Engineer: This site on a PadR family transcriptional regulator from a Candidatus Aminicenantes bacterium sets exposed aromatic and aliphatic side chains beside a strongly basic stretch. How can one small binder satisfy both?

The target sequence is MDRILTRAEEFLLLAVLKLGDNAYPVSIFDEIGKATGSSWTLGAIYFPLQRLEEKGLLTSVLGDPTSERGGKSRRYYRITGSGLEALSAARRAQDNMWHGVEWARTK

The starting minibinder, 69 residues long, is SEIREALKKRVKELLQELFDAIMDAREKGNIGYEEIVEIFNEINRLLENGELEEAIERLEERIEELENQ

The two are predicted to dock like this:
Amino acid sequence: MDRILTRAEEFLLLAVLKLGDNAYPVSIFDEIGKATGSSWTLGAIYFPLQRLEEKGLLTSVLGDPTSERGGKSRRYYRITGSGLEALSAARRAQDNMWHGVEWARTK
Amino acid sequence: SEIREALKKRVKELLQELFDAIMDAREKGNIGYEEIVEIFNEINRLLENGELEEAIERLEERIEELENQ
């Protein structure tokens, strides 16, 4: 079993999944920032995206140039089947850690 | 202000252009890990300090350098 996803990796995979066909570095960071209120750094996006693609949890393609981007190509990311499995495992691990937690005991 | 919001929007546009330029340069073998880290640290510092005009200027310069390799 690969090691457990870091929080950053989990957020990146979730952002890519939520963005569908519009997942590129800045849109991914915007999605995470909106959801978490976190400030962002360039390394916090670039390096985990590269690692996740190297692990096969993401894939990417160059999109066709458009006039909106001044004719420049942009790299778009999609989650893979392995990425979905990693998210499911992360969700199950978190659910297991929450098991038995008593919300009402602090009333 | 409207001016600061315009600067933030411009920074965001340039950040995406920087990502595109770095990824292209890396695929061509024109940039390595240590130089990428140095560029990110420089830009991150400017943004953390709220130096948006300086960040824009530095971003434009780095992008041009990467695209002219």
């Amino acid at each position: 079993m690969d090691r457990i996803l870091t929080r950053a990796e989990e957020f990146l995979l979730l952002a890519v999944l939520k963005l569908g066909d519009n997942a590129y570095p800045v849109s991914i960071f915007d999605e995470i920032g909106k959801a978490t209120g976190s400030s962002w750094t360039l390394g916090a996006i670039y390096f985990p995206l590269q690692r996740l693609e190297e692990k096969g949890l993401l894939t990417s393609v160059l999109g066709d140039p458009t006039s909106e981007r001044g004719g420049k190509s942009r790299r778009y990311y999609r989650i893979t089947g392995s990425g979905l499995e990693a998210l499911s495992a992360a969700r199950r691990a978190q659910d297991n850690m929450w098991h038995g937690v008593e919300w009402a005991r602090t009333k | 202000s409207e001016i600061r919001e315009a600067l933030k929007k411009r920074v965001k546009e340039l950040l995406q252009e920087l990502f595109d330029a770095i990824m292209d340069a890396r695929e061509k073998g024109n940039i390595g890990y240590e130089e990428i880290v140095e560029i990110f640290n420089e830009i991150n510092r400017l943004l953390e300090n709220g130096e948006l005009e300086e960040a824009i200027e530095r971003l434009e310069e780095r992008i041009e350098e990467l695209e002219n390799q």

Analyst: The binder uses two helices. Its F19, I22, I36 and F40 cover the target's hydrophobic patch around L42, Y46 and F47, while its E17, D20 and E27 pair with the target's K72, R74 and R75. The effect of each sequence change is inferred from modelling, so structures and outcomes alike are computed, not measured.

Engineer: The binder's I22, in the first helix, rests against the target's Y46. Does I22A make a better or a worse binder?

Analyst: A far worse one, the prediction says. Alanine has no stable contact with the target, and the binder's F40 leaves the target's G43. A methyl group is probably too small to replace isoleucine here.

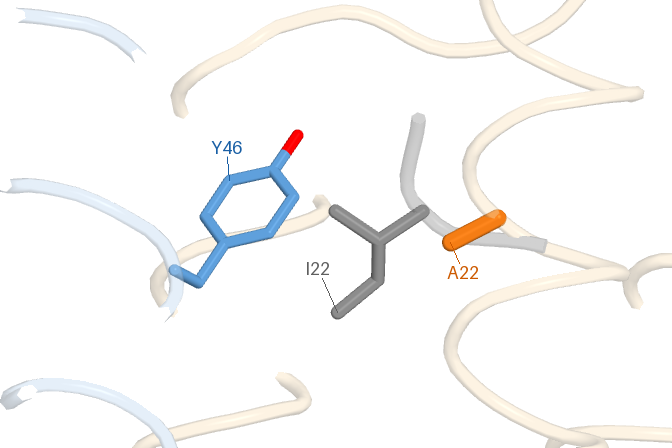
I22A beside the target's Y46, with the old side chain in gray, the new one in orange and target residues in blue. In every panel, a dashed line is a polar contact in that particular model; a bond that most other predictions lack is treated as absent in the text.

Engineer: The binder's D20, on the same helix, forms a salt bridge with the target's R74. Does the D20E mutant retain less affinity?

Analyst: No, it is predicted to hold more. Glutamate lies against R74 and hydrogen bonds to the backbone of the target's R75, a reach its extra methylene may allow. The binder's K12 loses touch with the target's V26, but this becomes the best design so far.

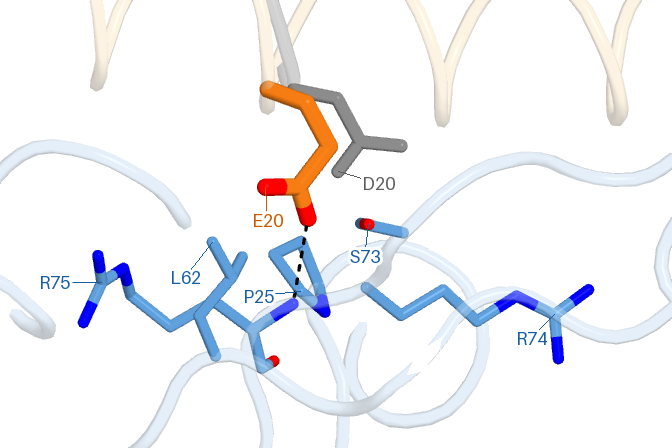
D20E with the target's S73, R74 and R75.

Engineer: Evaluate E20L, replacing that glutamate against the target's R74 and R75: better, worse or equivalent?

Analyst: Much worse, as modelled. Leucine touches only the target's S73, and the binder's Q16 loses its hydrogen bond to the target's V26. A hydrocarbon side chain cannot accept a backbone hydrogen bond, which likely matters here.

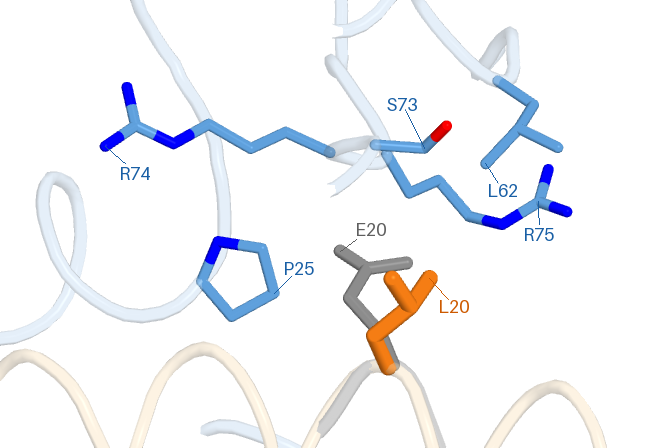
E20L with the target's S73, R74 and R75.

Engineer: The binder's Q16, a turn earlier, touches the target's Y24, V26 and R74 and hydrogen bonds to the V26 backbone. After Q16E, is binding more or less avid?

Analyst: Less avid, by prediction. Glutamate keeps that bond and contacts the target's Y24, P25 and V26, but leaves R74. The binder's E20 trades its R74 contact and backbone bond for a salt bridge with the target's R75. A second acid may disturb the neighboring arrangement.

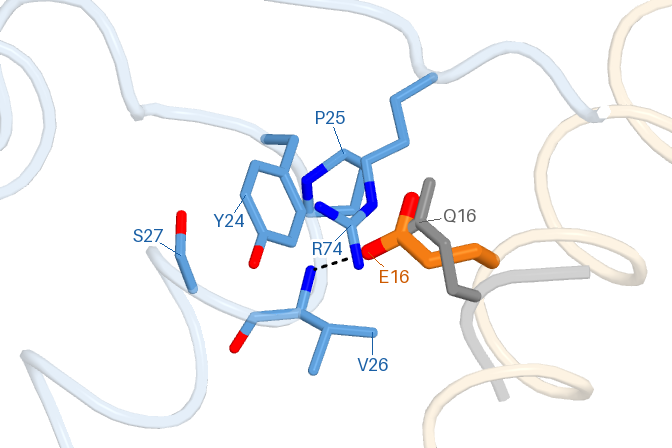
Q16E with the target's Y24, P25, V26 and R74.

Engineer: The binder's L15 sits against the target's L42. What is the expected outcome of L15Y?

Analyst: Binding is likely to be severely impaired. Tyrosine still meets L42, but the binder's F40 loses the target's L42 and F47. Despite new contacts elsewhere, the larger ring seems to upset the hydrophobic packing.

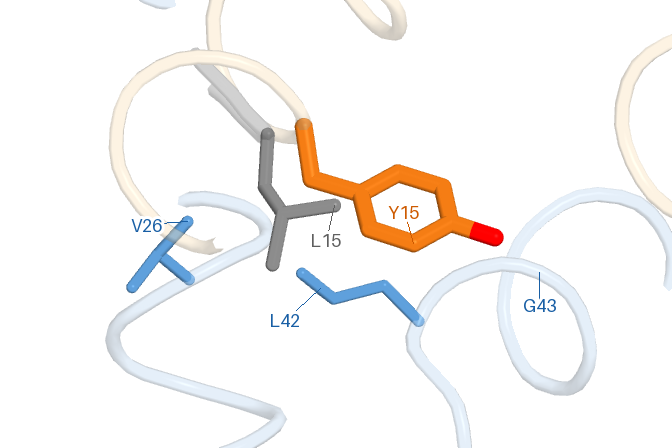
L15Y with the target's V26, L42 and G43.

Engineer: Back to the binder's I22, against the target's Y46. Would I22M give a better or a worse binder?

Analyst: A much worse one in the model. Methionine still touches Y46, so the contacts don't explain it. Isoleucine's compact, branched shape may matter beyond hydrophobicity alone.

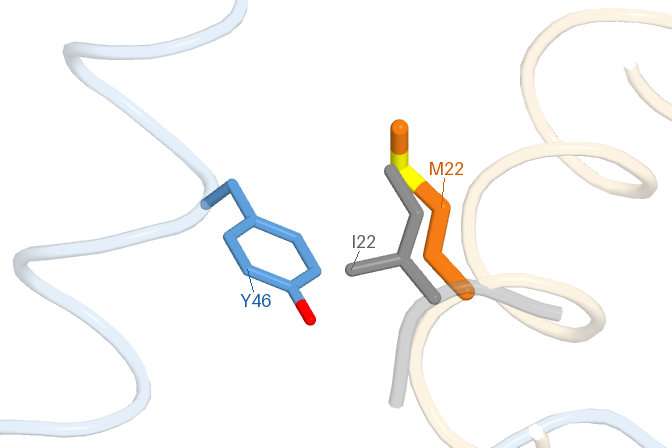
I22M beside the target's Y46.

Engineer: Does E20W, replacing the glutamate that meets the target's R74 and R75 backbone, retain less affinity than the best design so far?

Analyst: Yes, far less is predicted. Tryptophan lies against the target's R69 and R74, and the binder's E17 gains a salt bridge with R69. But the bond to R75 is gone, as is the one from the binder's Q16 to the target's V26. Added contact apparently cannot replace them.

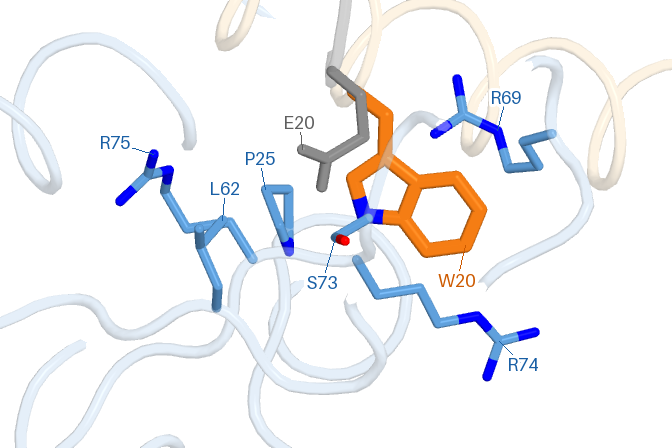
E20W with the target's R69, R74 and R75.

Engineer: The binder's Q16 lies against the target's Y24, V26 and R74. Is Q16H better, worse or equivalent?

Analyst: Far worse, as computed. The mutant has no reliable bound arrangement, so its contacts can't be interpreted. Histidine is polar too, but perhaps too short and rigid to stand in for glutamine.

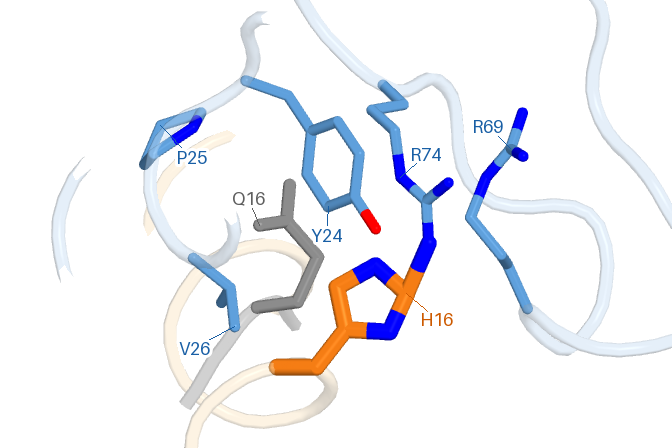
Q16H with the target's Y24, V26 and R74.

Engineer: E20R also replaces the glutamate at the target's R74 and R75. Does the binder then bind more or less avidly?

Analyst: Much less avidly, the model suggests. Arginine lies against the target's K72 and S73, bringing two positive charges together. Repulsion may compound the loss of the backbone bond, which leucine and tryptophan also lack.

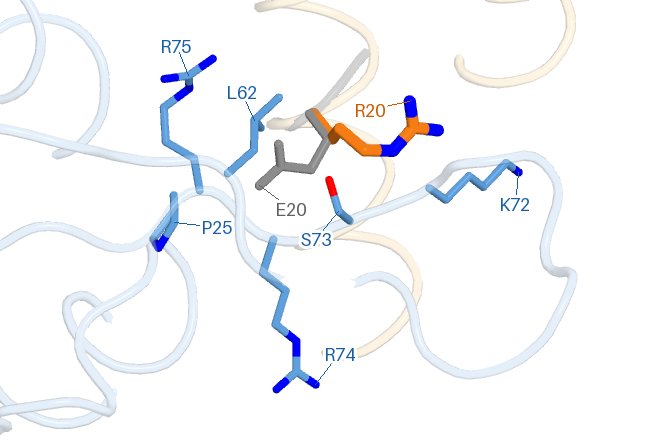
E20R with the target's K72, S73, R74 and R75.

Engineer: Farther along that helix, the binder's E27 only grazes the target's R75 in this model. What should we expect from E27R?

Analyst: Likely comparable binding. The new arginine is near R75, yet the like charges carry no evident penalty, perhaps because side chains at the edge can move apart. The substitution isn't kept.

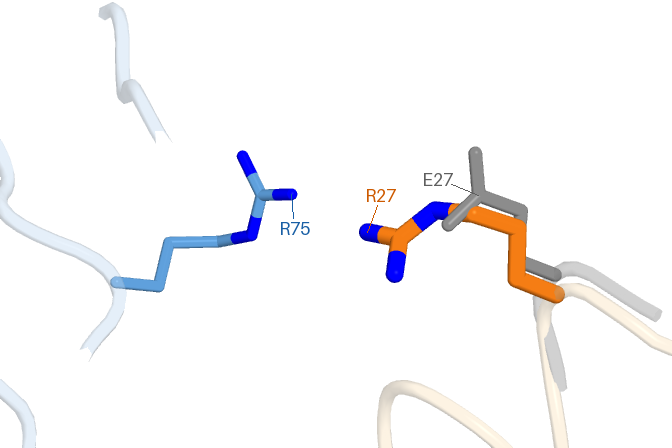
E27R beside the target's R75.

Engineer: Does Q16V, removing the amide that bonds to the target's V26 backbone, make a better or a worse binder?

Analyst: A far worse one is predicted. Valine touches the target's Y24 and V26 but misses R74 and cannot make the hydrogen bond. Hydrophobic contact alone seems insufficient.

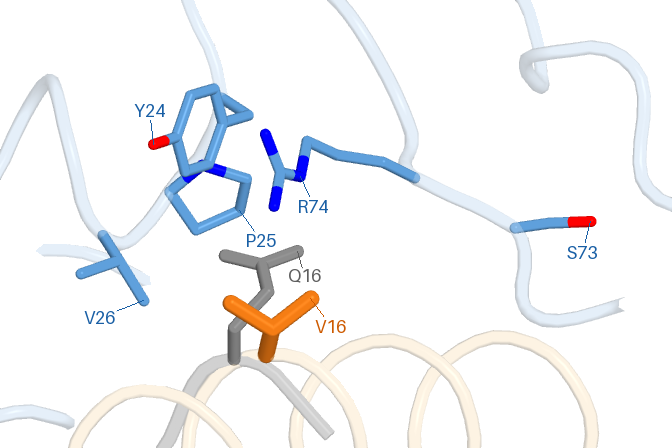
Q16V with the target's Y24, V26 and R74.

Engineer: On the second helix, the binder's N44 touches the target's T41 and L42 and hydrogen bonds to the L42 backbone. Does N44D retain less affinity?

Analyst: No, the modelled affinity rises, and this is now the best design so far, carrying D20E and N44D. The contacts are unchanged and don't explain the gain. The target's L42 begins a helix, however, where free backbone NH groups often favor a negative charge.

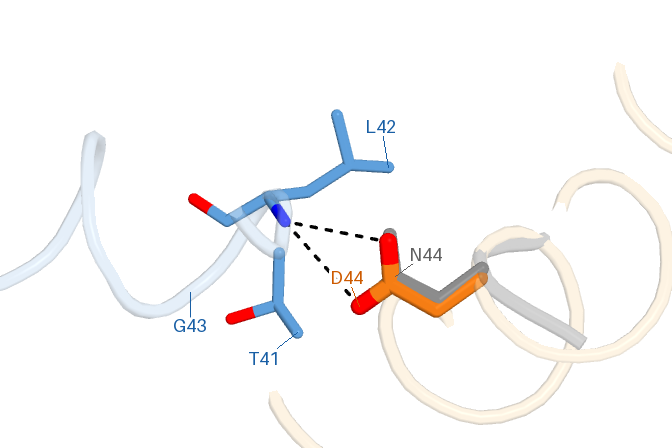
N44D with the target's T41, L42 and G43.

Engineer: The binder's V37, also on the second helix, leans on the target's F47. How does V37T compare?

Analyst: About equivalent in the prediction, so valine stays. Threonine has a similar shape but only brushes F47, suggesting that this contact contributes little.

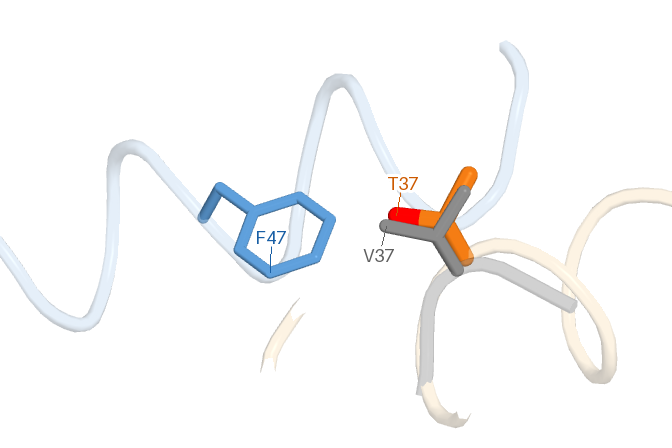
V37T beside the target's F47.

Engineer: With D20E and N44D in place, I22A again shortens the side chain against the target's Y46. More or less avid?

Analyst: Far less avid, as modelled. Here alanine touches Y46, with a backbone hydrogen bond, but the binder's F40 loses the target's F47 and its M23 loses the target's R75. The surrounding packing seems to depend on isoleucine in both backgrounds.

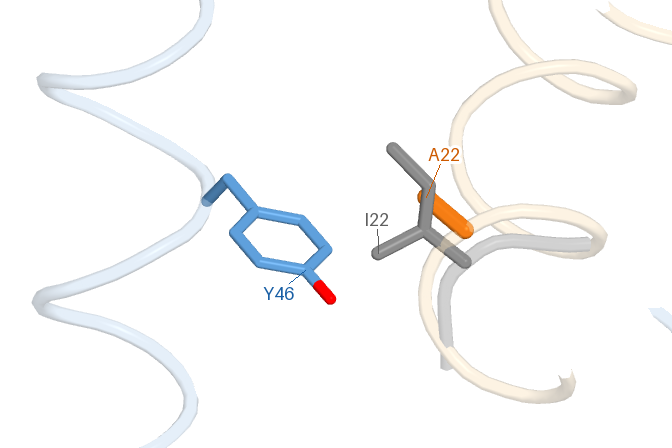
I22A beside the target's Y46.

Engineer: What is expected of Q16F, which puts a ring where glutamine meets the target's Y24, V26 and R74?

Analyst: Likely a large impairment. Phenylalanine touches all three but makes no bond to V26, and the binder's E20 loses its bond to the target's R75. Together with Q16E, this suggests that binder positions 16 and 20 are coupled.

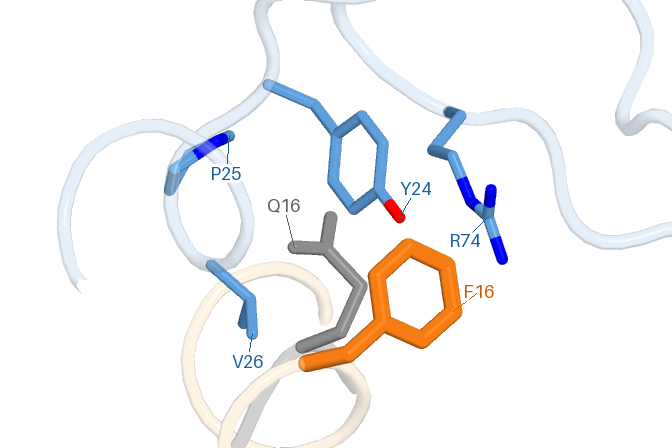
Q16F with the target's Y24, V26 and R74.

Engineer: In the best design so far, the binder's E27 forms a salt bridge with the target's R75. Does E27D make a better or a worse binder?

Analyst: Neither; predicted binding stays comparable, and glutamate remains. The shorter aspartate hardly reaches R75. As with E27R, the pairing appears dispensable.

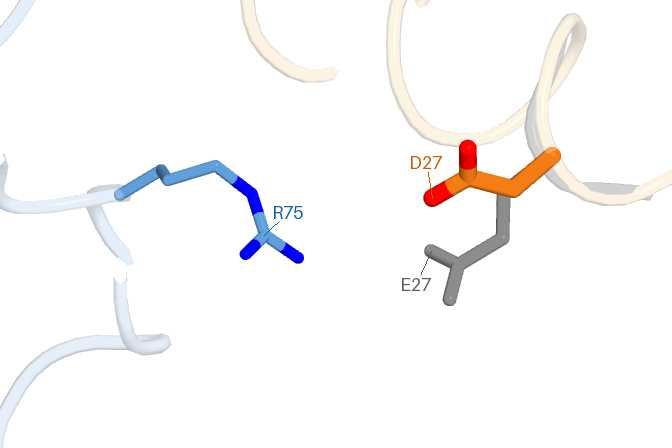
E27D beside the target's R75.

Engineer: Does I22Y, replacing the isoleucine against the target's Y46, retain less affinity?

Analyst: Yes, much less by prediction. The model finds no dependable placement for this mutant. Tyrosine may be too bulky for a position where alanine and methionine also fare poorly.

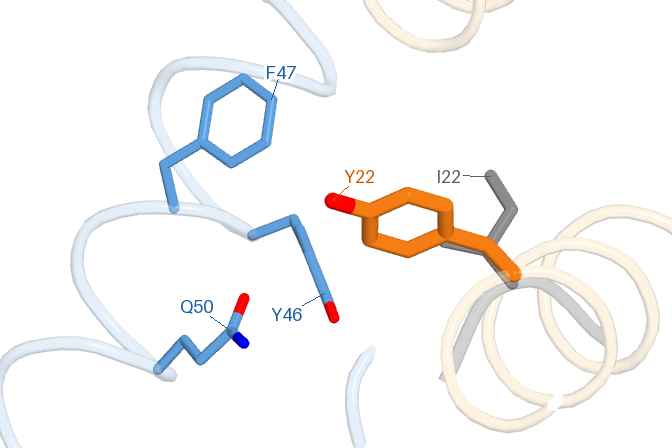
I22Y with the target's Y46, F47 and Q50.

Engineer: Which design is best overall?

Analyst: The one with D20E and N44D, predicted to bind far better than the start, with a confidently modelled interface.

Its sequence is SEIREALKKRVKELLQELFEAIMDAREKGNIGYEEIVEIFNEIDRLLENGELEEAIERLEERIEELENQ

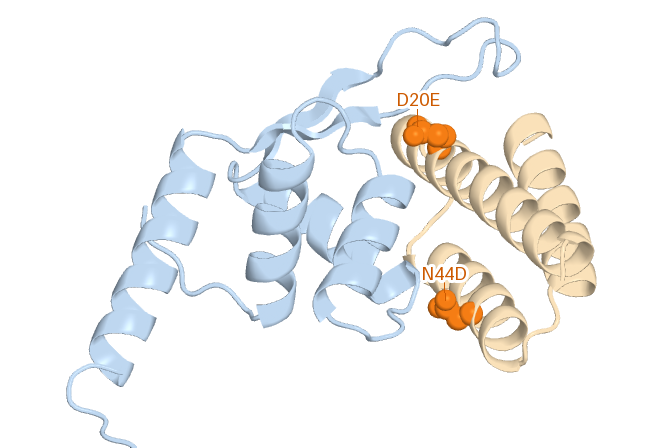
The final complex, with the target in pale blue, the binder in pale orange and the side chains changed by D20E and N44D as orange spheres.

Engineer: What does this target want from a binder?

Analyst: The predictions favor polar side chains that reach its backbone: glutamine at binder position 16 for the target's V26, glutamate at 20 for its R75, and aspartate at 44 for its L42. They also favor the binder's L15 against the target's L42 and the binder's I22 against the target's Y46. The binder's F19 and F40 cover much of that patch, though neither is varied here.

Binder positions 27 and 37 tolerate the substitutions tried. The predictions argue against tyrosine at 15, against shrinking or reshaping I22, and against trading the hydrogen bonds at 16 and 20 for hydrophobic bulk. They also disfavor an acid or histidine at 16 and a positive charge at 20.